Interviewer: The starting design is a nanobody against the stage 0 sporulation protein A homolog of Desulfotruncus arcticus.

Target: MKVYLLEAEGETLDKMLLWLSENALVKVVAVFAKPDDLLKRIARENPDLVFIRLGNDEIPGLKTGGIVMALDQNIRVVFVSDERDYALNAYEIGAYGYLLCPVTKDKFDKLVRHK

Nanobody: QVQLVETGGGLVQAGGSLRLSCAASGRTISGLYVAWFRQAPGTEREFVALIFRSGITNYADSVKGRFVISRDNDKNMAYLQMNSLKSEDTAIYYCGARRLGEGFNLNDPGTYHYWGQGTQVTVSS

Predicted starting complex, target first:
Amino acid sequence: MKVYLLEAEGETLDKMLLWLSENALVKVVAVFAKPDDLLKRIARENPDLVFIRLGNDEIPGLKTGGIVMALDQNIRVVFVSDERDYALNAYEIGAYGYLLCPVTKDKFDKLVRHK
Amino acid sequence: QVQLVETGGGLVQAGGSLRLSCAASGRTISGLYVAWFRQAPGTEREFVALIFRSGITNYADSVKGRFVISRDNDKNMAYLQMNSLKSEDTAIYYCGARRLGEGFNLNDPGTYHYWGQGTQVTVSS
């Protein structure tokens, strides 16, 4: 399984990286600070799963997620946010999931599992 | 570039304690992940402990509960407190550091960019 993360440095990213390192099915993890770098990597190598952090302005992250899903509908996109209010917008664009901070291992692992 | 130097190794009796230090120079470690690895003769370098930039830690099962990794970003230092030492802890201990990047596996020494020269820890029975 290949997992890409568009996420800011901090505790949330570190927790997700730790939990990914504990999952034997995860073989490739890549972290991106900028949407353009994520999209360039997807263009040459598709992931199975993408986590996108929503900031104070959710529009750039939601737009990036929409572009990822338009590039390949089989890519699962999960948004990560401090705000629950963006979950409806995430569902409207076809997101696979939405993680409200503080993220928990159980919720994270459920989204990483296939099936 | 960052340069890493390990100190604090030595000979200690089983059940004893040592504290290893990893001094960084050239650039700050505040933006890096820092880990300790060890290598006994005839073996591959194995993961011991990792400290994230946020302060979250991870340990190999063999050292969990006995070893404590820490960092002091202001002093540009990382530390490994080793307690309840066993003869199987005898090895050269290496401090490694890395940036975020592709092909990520935090426990794989092959993914680390910067290494110290190592410090010997010998645990006598």

How does it sit?

Designer: Numbering sequentially along each chain, its CDR1 and CDR2 cover the target's E9 and the helix carrying D14, L17 and L18. CDR3 pairs with the target strand at V29 and reaches target R41 and R44. These structures and all outcomes are computed, so experiments might disagree.

Interviewer: Binder N58 rests on target L18, and G103 grazes target V29. Would N58Y/G103N bind more weakly or more strongly?

Designer: More strongly, by prediction, so it becomes the incumbent, the design that later mutations build on. Y58 keeps the L18 contact, and N103 forms a backbone hydrogen bond with V29. Either mutation could be responsible.

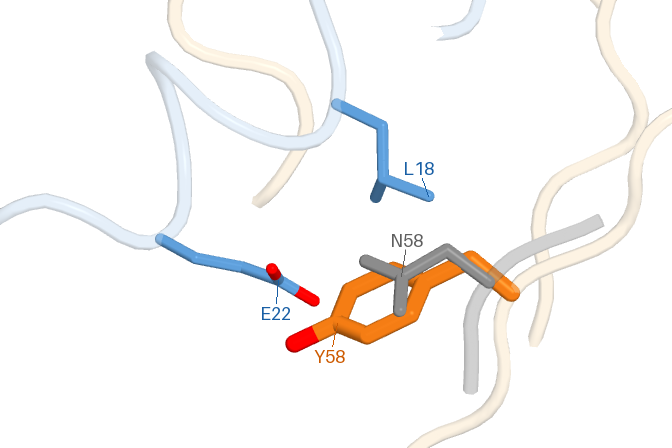
N58Y beside target L18 and E22, with the old side chain gray, the new orange and target residues blue. Throughout, dashed lines are the polar contacts of just the one model drawn; the discussion ignores those that don't recur across predictions.

Interviewer: Binder I56 lies against target D14 and K15, while R98 and N107 make no lasting contact. Does I56L/R98M/N107F help, hurt or do neither?

Designer: It is predicted to help, and is kept. L56 loosens and M98 stays unengaged, but F107 covers target L18, S21 and E22. Binder L106 also settles onto the helix, and Y58 hydrogen-bonds to target E22. Burying more of the helix's greasy face plausibly explains the gain.

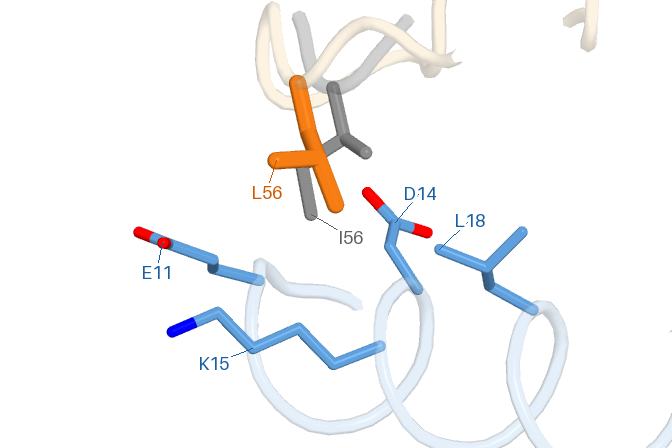
I56L near target E11, D14, K15 and L18.

Interviewer: What is expected of T57I/G110A, at two binder positions without stable target contact?

Designer: Likely comparable binding, so the incumbent stays. Neither new residue engages the target.

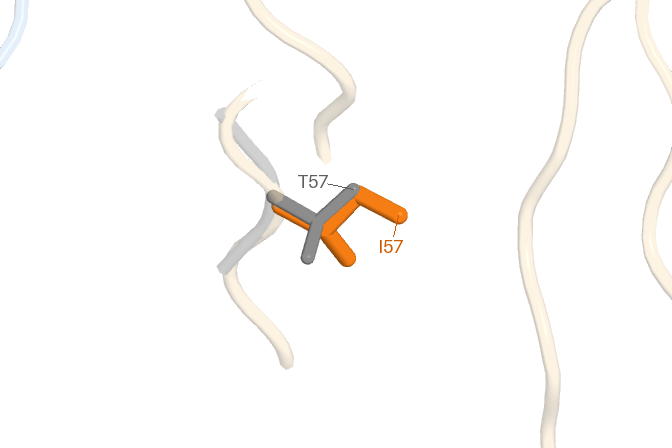
T57I, with no target residue near enough to draw.

Interviewer: Binder F52 sits on target D14 and L18. Is F52I weaker or stronger?

Designer: Weaker, the prediction says. I52 retains only D14, and binder S54 loses a hydrogen bond to that aspartate. The broad ring may support this part of CDR2 better than a branched chain.

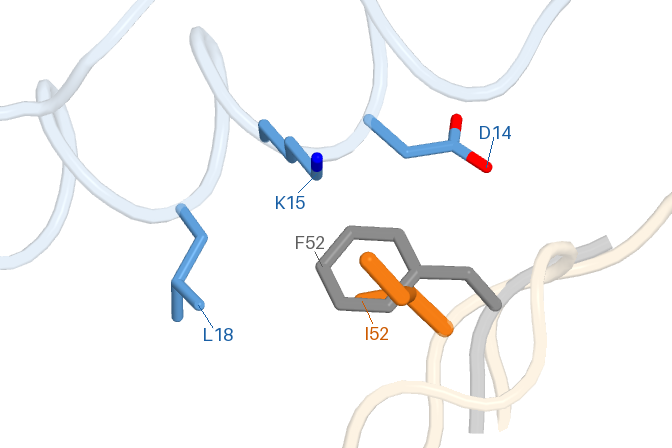
F52I beside target D14, K15 and L18.

Interviewer: Binder R53 forms salt bridges with target E9 and D14. How do you rate R53H?

Designer: Neutral as modelled, and not adopted. H53 has no lasting contact, which suggests those bridges add little, perhaps because water competes for the charges.

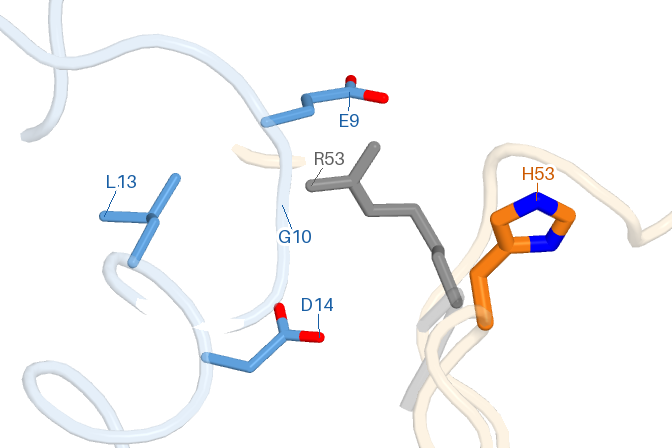
R53H near target E9, G10, L13 and D14.

Interviewer: Binder L100 touches target L13 and V31. What is the outlook for L100I?

Designer: Binding is expected to be similar, so leucine stays. I100 adds target L17, but a few CDR1 and CDR2 contacts slip, possibly cancelling any benefit.

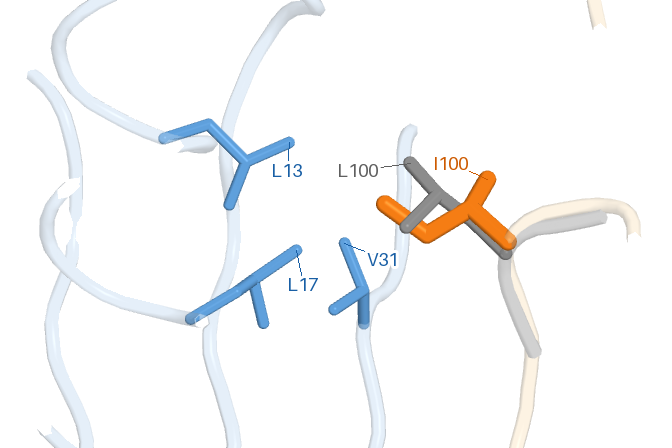
L100I among target L13, L17 and V31.

Interviewer: Binder F104 contacts target L17 and V29, pairing backbones with the latter. Would F104V weaken or strengthen binding?

Designer: It is predicted to strengthen it, and carries forward. V104 keeps those contacts and binder L100 reaches target L17, although N103 loses its backbone bond. Valine favors strand geometry and may leave its neighbors more room.

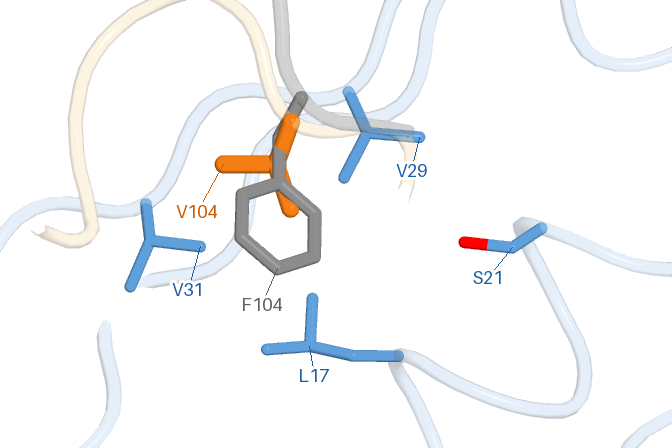
F104V near target L17, S21, V29 and V31.

Interviewer: Binder Y33 hydrogen-bonds to target D14 and leans on L17. Binder E102 touches target F32 and bridges to R41 and R44. Your rating for Y33L/E102Y?

Designer: Computed as neutral, leaving the incumbent in place. L33 disengages, Y102 lies against target R41 without the salt bridges, and binder N103 regains its bond. Gains may offset losses.

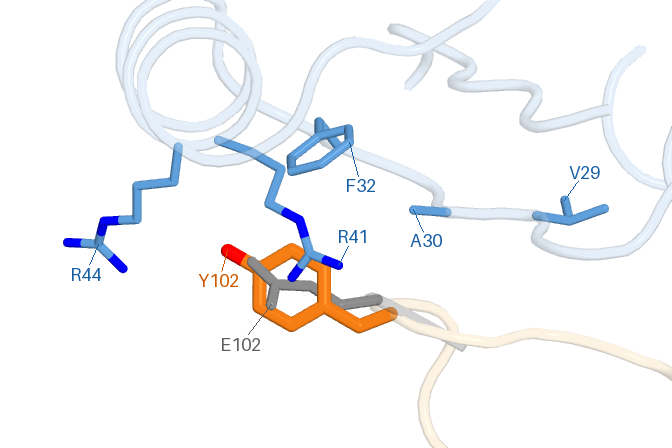
E102Y near target F32, R41 and R44.

Interviewer: Binder G101 pairs backbones with target V31. What should G101L do?

Designer: Impair binding, according to the prediction. L101 loses that bond and only brushes V31. Glycine probably permits a close approach or backbone shape that leucine resists.

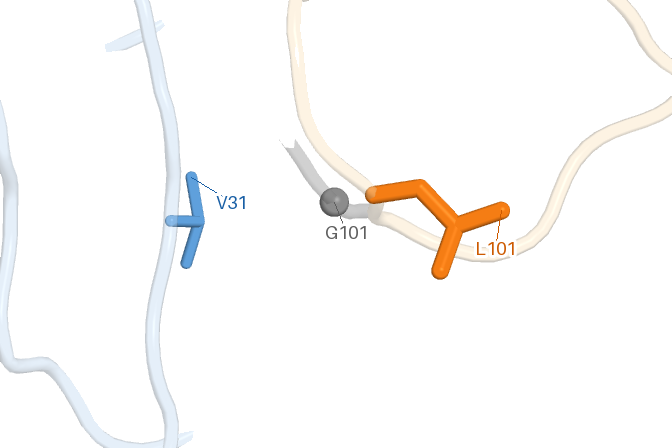
G101L beside target V31.

Interviewer: Binder G31 has no stable contact, and L100 now rests on target L17 and V31. Is G31T/L100P weaker or stronger?

Designer: Stronger in the prediction, making it the incumbent. T31 stays unengaged, P100 keeps both contacts, and binder N103 bonds to target V29 again. Proline may stiffen the loop in a useful shape, though its effect isn't isolated.

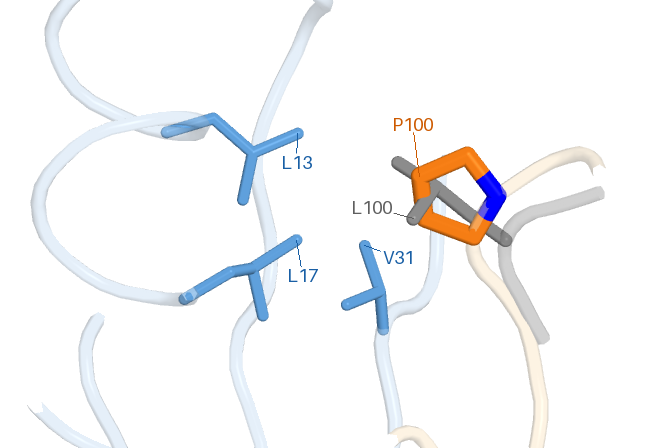
L100P among target L13, L17 and V31.

Interviewer: Binder Y33 and F52 both meet target D14, and V104 pairs with target V29. Does Y33L/F52R/V104F help or hurt?

Designer: It is predicted to hurt badly. No reliable pose emerges, so contacts can't explain it, though earlier single mutations favor keeping F52 and V104.

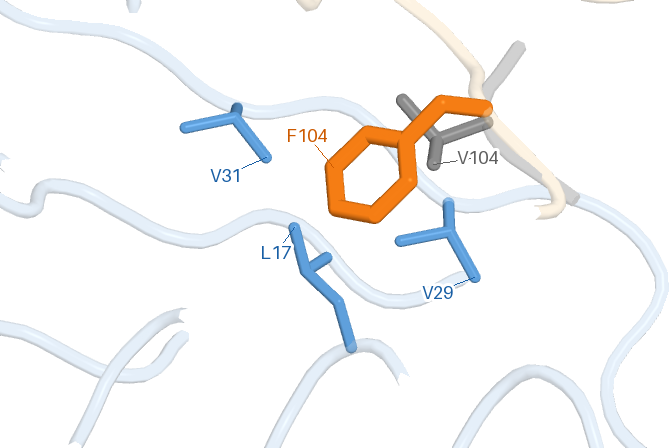
V104F laid onto the earlier design's pose, near target L17, V29 and V31.

Interviewer: Binder Y58 touches target L18 and hydrogen-bonds to E22, while binder T111 has no steady partner. What do you expect from Y58N/T111S?

Designer: Poorer predicted binding. N58 still meets L18 but loses E22, and several other helix contacts fade. Tyrosine's reach probably matters, although position 58 never changes alone.

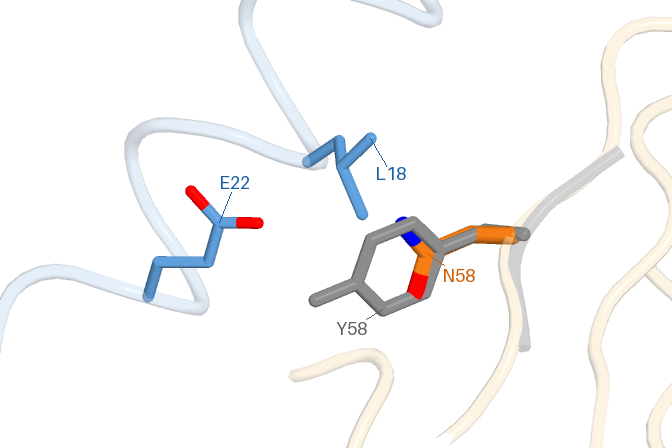
Y58N beside target L18 and E22.

Interviewer: Binder S54 touches target E11 and hydrogen-bonds to D14, while G101 and N103 pair with the target strand. Weaker or stronger for S54N/G101N/N103R?

Designer: Far weaker, as modelled. The pose shifts, N54 and R103 hardly reach their partners, and salt bridges to target E9 and R41 go. N101 keeps its backbone bond, so the trouble may lie in the other, enlarged side chains.

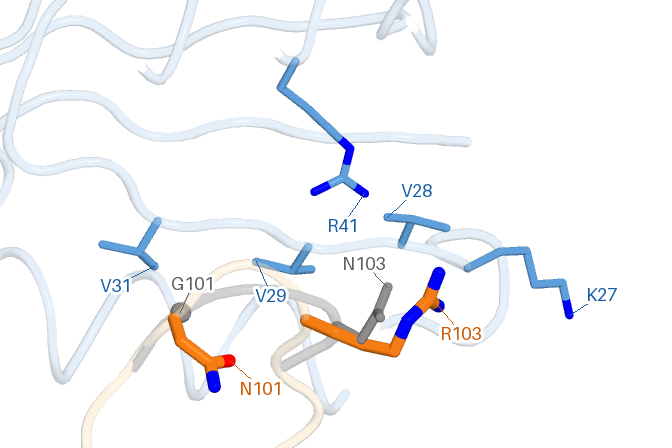
N103R and G101N near target K27, V28, V29, V31 and R41.

Interviewer: Binder Y33 holds target D14 and L17, and G101 bonds to target V31. How does Y33R/G101R rate?

Designer: Very harmful, by prediction. R33 bridges to target E9 instead, R101 merely skims the strand, and binder P100 loses its packing. A new charge pair apparently can't replace that close fit.

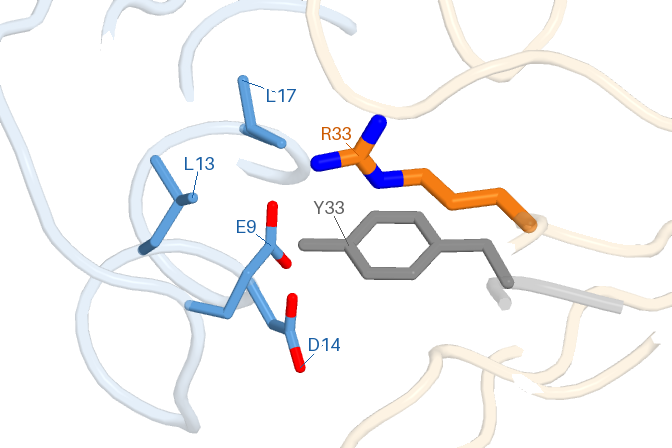
Y33R near target E9, L13, D14 and L17.

Interviewer: Binder D108 and H113 lack steady target contacts. What is the forecast for D108N/H113D?

Designer: Binding is expected to suffer. Neither replacement engages, yet bonds to target D14, V29 and R44 disappear. Direct contacts don't explain this, and an effect on CDR3's shape is only a guess.

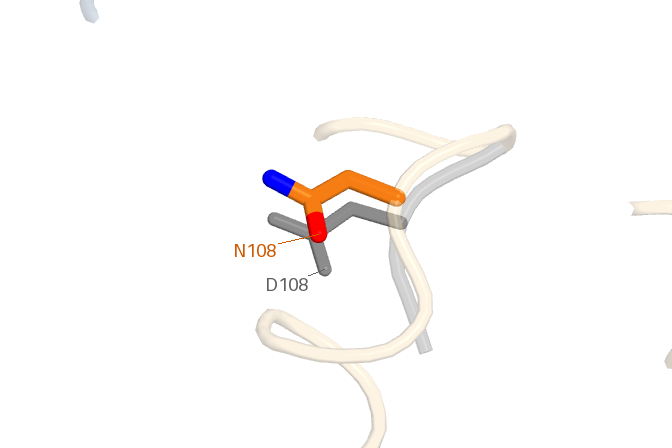
D108N, with no target residue close enough to show.

Interviewer: Binder G101 bonds to target V31, and L106 nestles against target L17, L18 and S21. Would G101P/L106V be weaker or stronger?

Designer: Weaker, the prediction suggests. P101 loses the strand bond, and V106 keeps only a backbone bond to S21. Proline lacks an amide hydrogen and valine is shorter than leucine, so both could contribute.

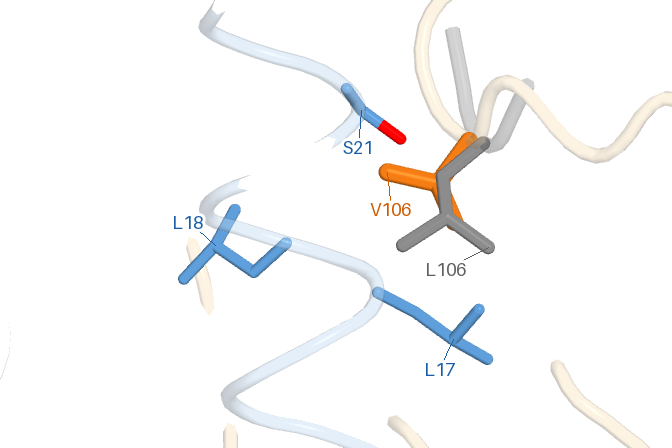
L106V beside target L17, L18 and S21.

Interviewer: Binder Y33 and S54 hydrogen-bond to target D14, and R53 bridges to target E9. Is Y33N/R53V/S54K helpful, harmful or neutral?

Designer: Severely harmful, as computed, with no trustworthy pose to inspect. Replacing both hydrogen-bond partners of D14 together may remove an anchor.

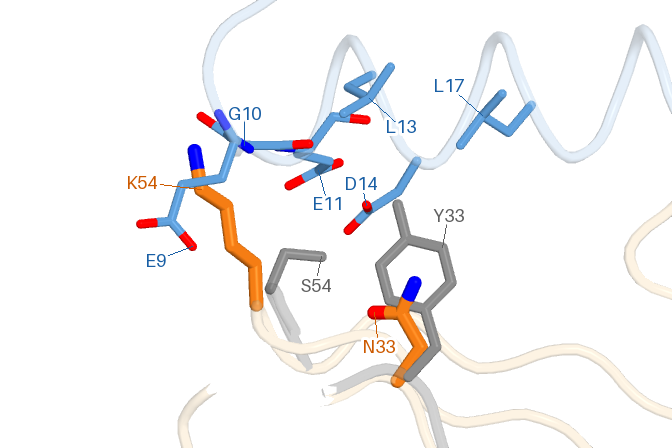
S54K and Y33N laid onto the earlier design's pose, near target E9, E11, D14 and L17.

Interviewer: Which design comes out best?

Designer: The one carrying G31T/I56L/N58Y/R98M/L100P/G103N/F104V/N107F. It is predicted to bind far better than the start, with a confidently modelled interface.

Its sequence: QVQLVETGGGLVQAGGSLRLSCAASGRTISTLYVAWFRQAPGTEREFVALIFRSGLTYYADSVKGRFVISRDNDKNMAYLQMNSLKSEDTAIYYCGAMRPGENVNLFDPGTYHYWGQGTQVTVSS

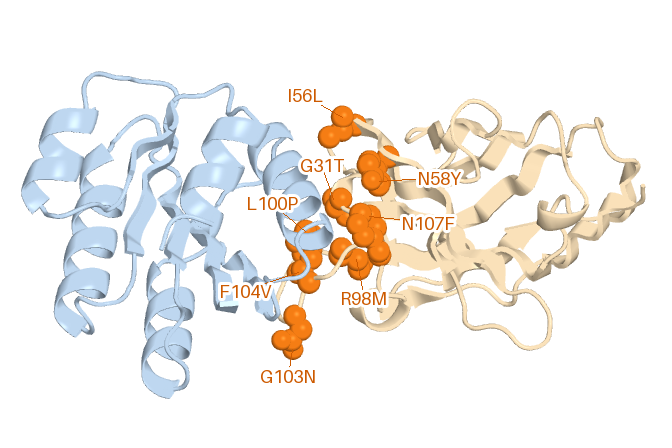
The final complex, with the target pale blue, the binder pale orange and side chains that differ from the start as orange spheres.

Interviewer: So what does this target want from a binder?

Designer: The predictions favor a CDR3 that pairs its backbone with target V29 and V31, using glycine at 101, asparagine at 103 and compact valine at 104. Alongside, they favor hydrophobic cover for target L17 and L18 from binder P100, L106 and F107, with Y58 also reaching target E22. Around target D14, they prefer aromatic F52, small polar S54 and the hydrogen-bonding ring of Y33.

Salt bridges look more negotiable: binder R53 tolerates histidine, and E102 tolerates tyrosine when paired with Y33L. The predictions argue against bulk at binder 101, losing the ring at 52, or replacing several partners of target D14 at once. They also caution that changing CDR3 charges outside the contact surface can carry a cost.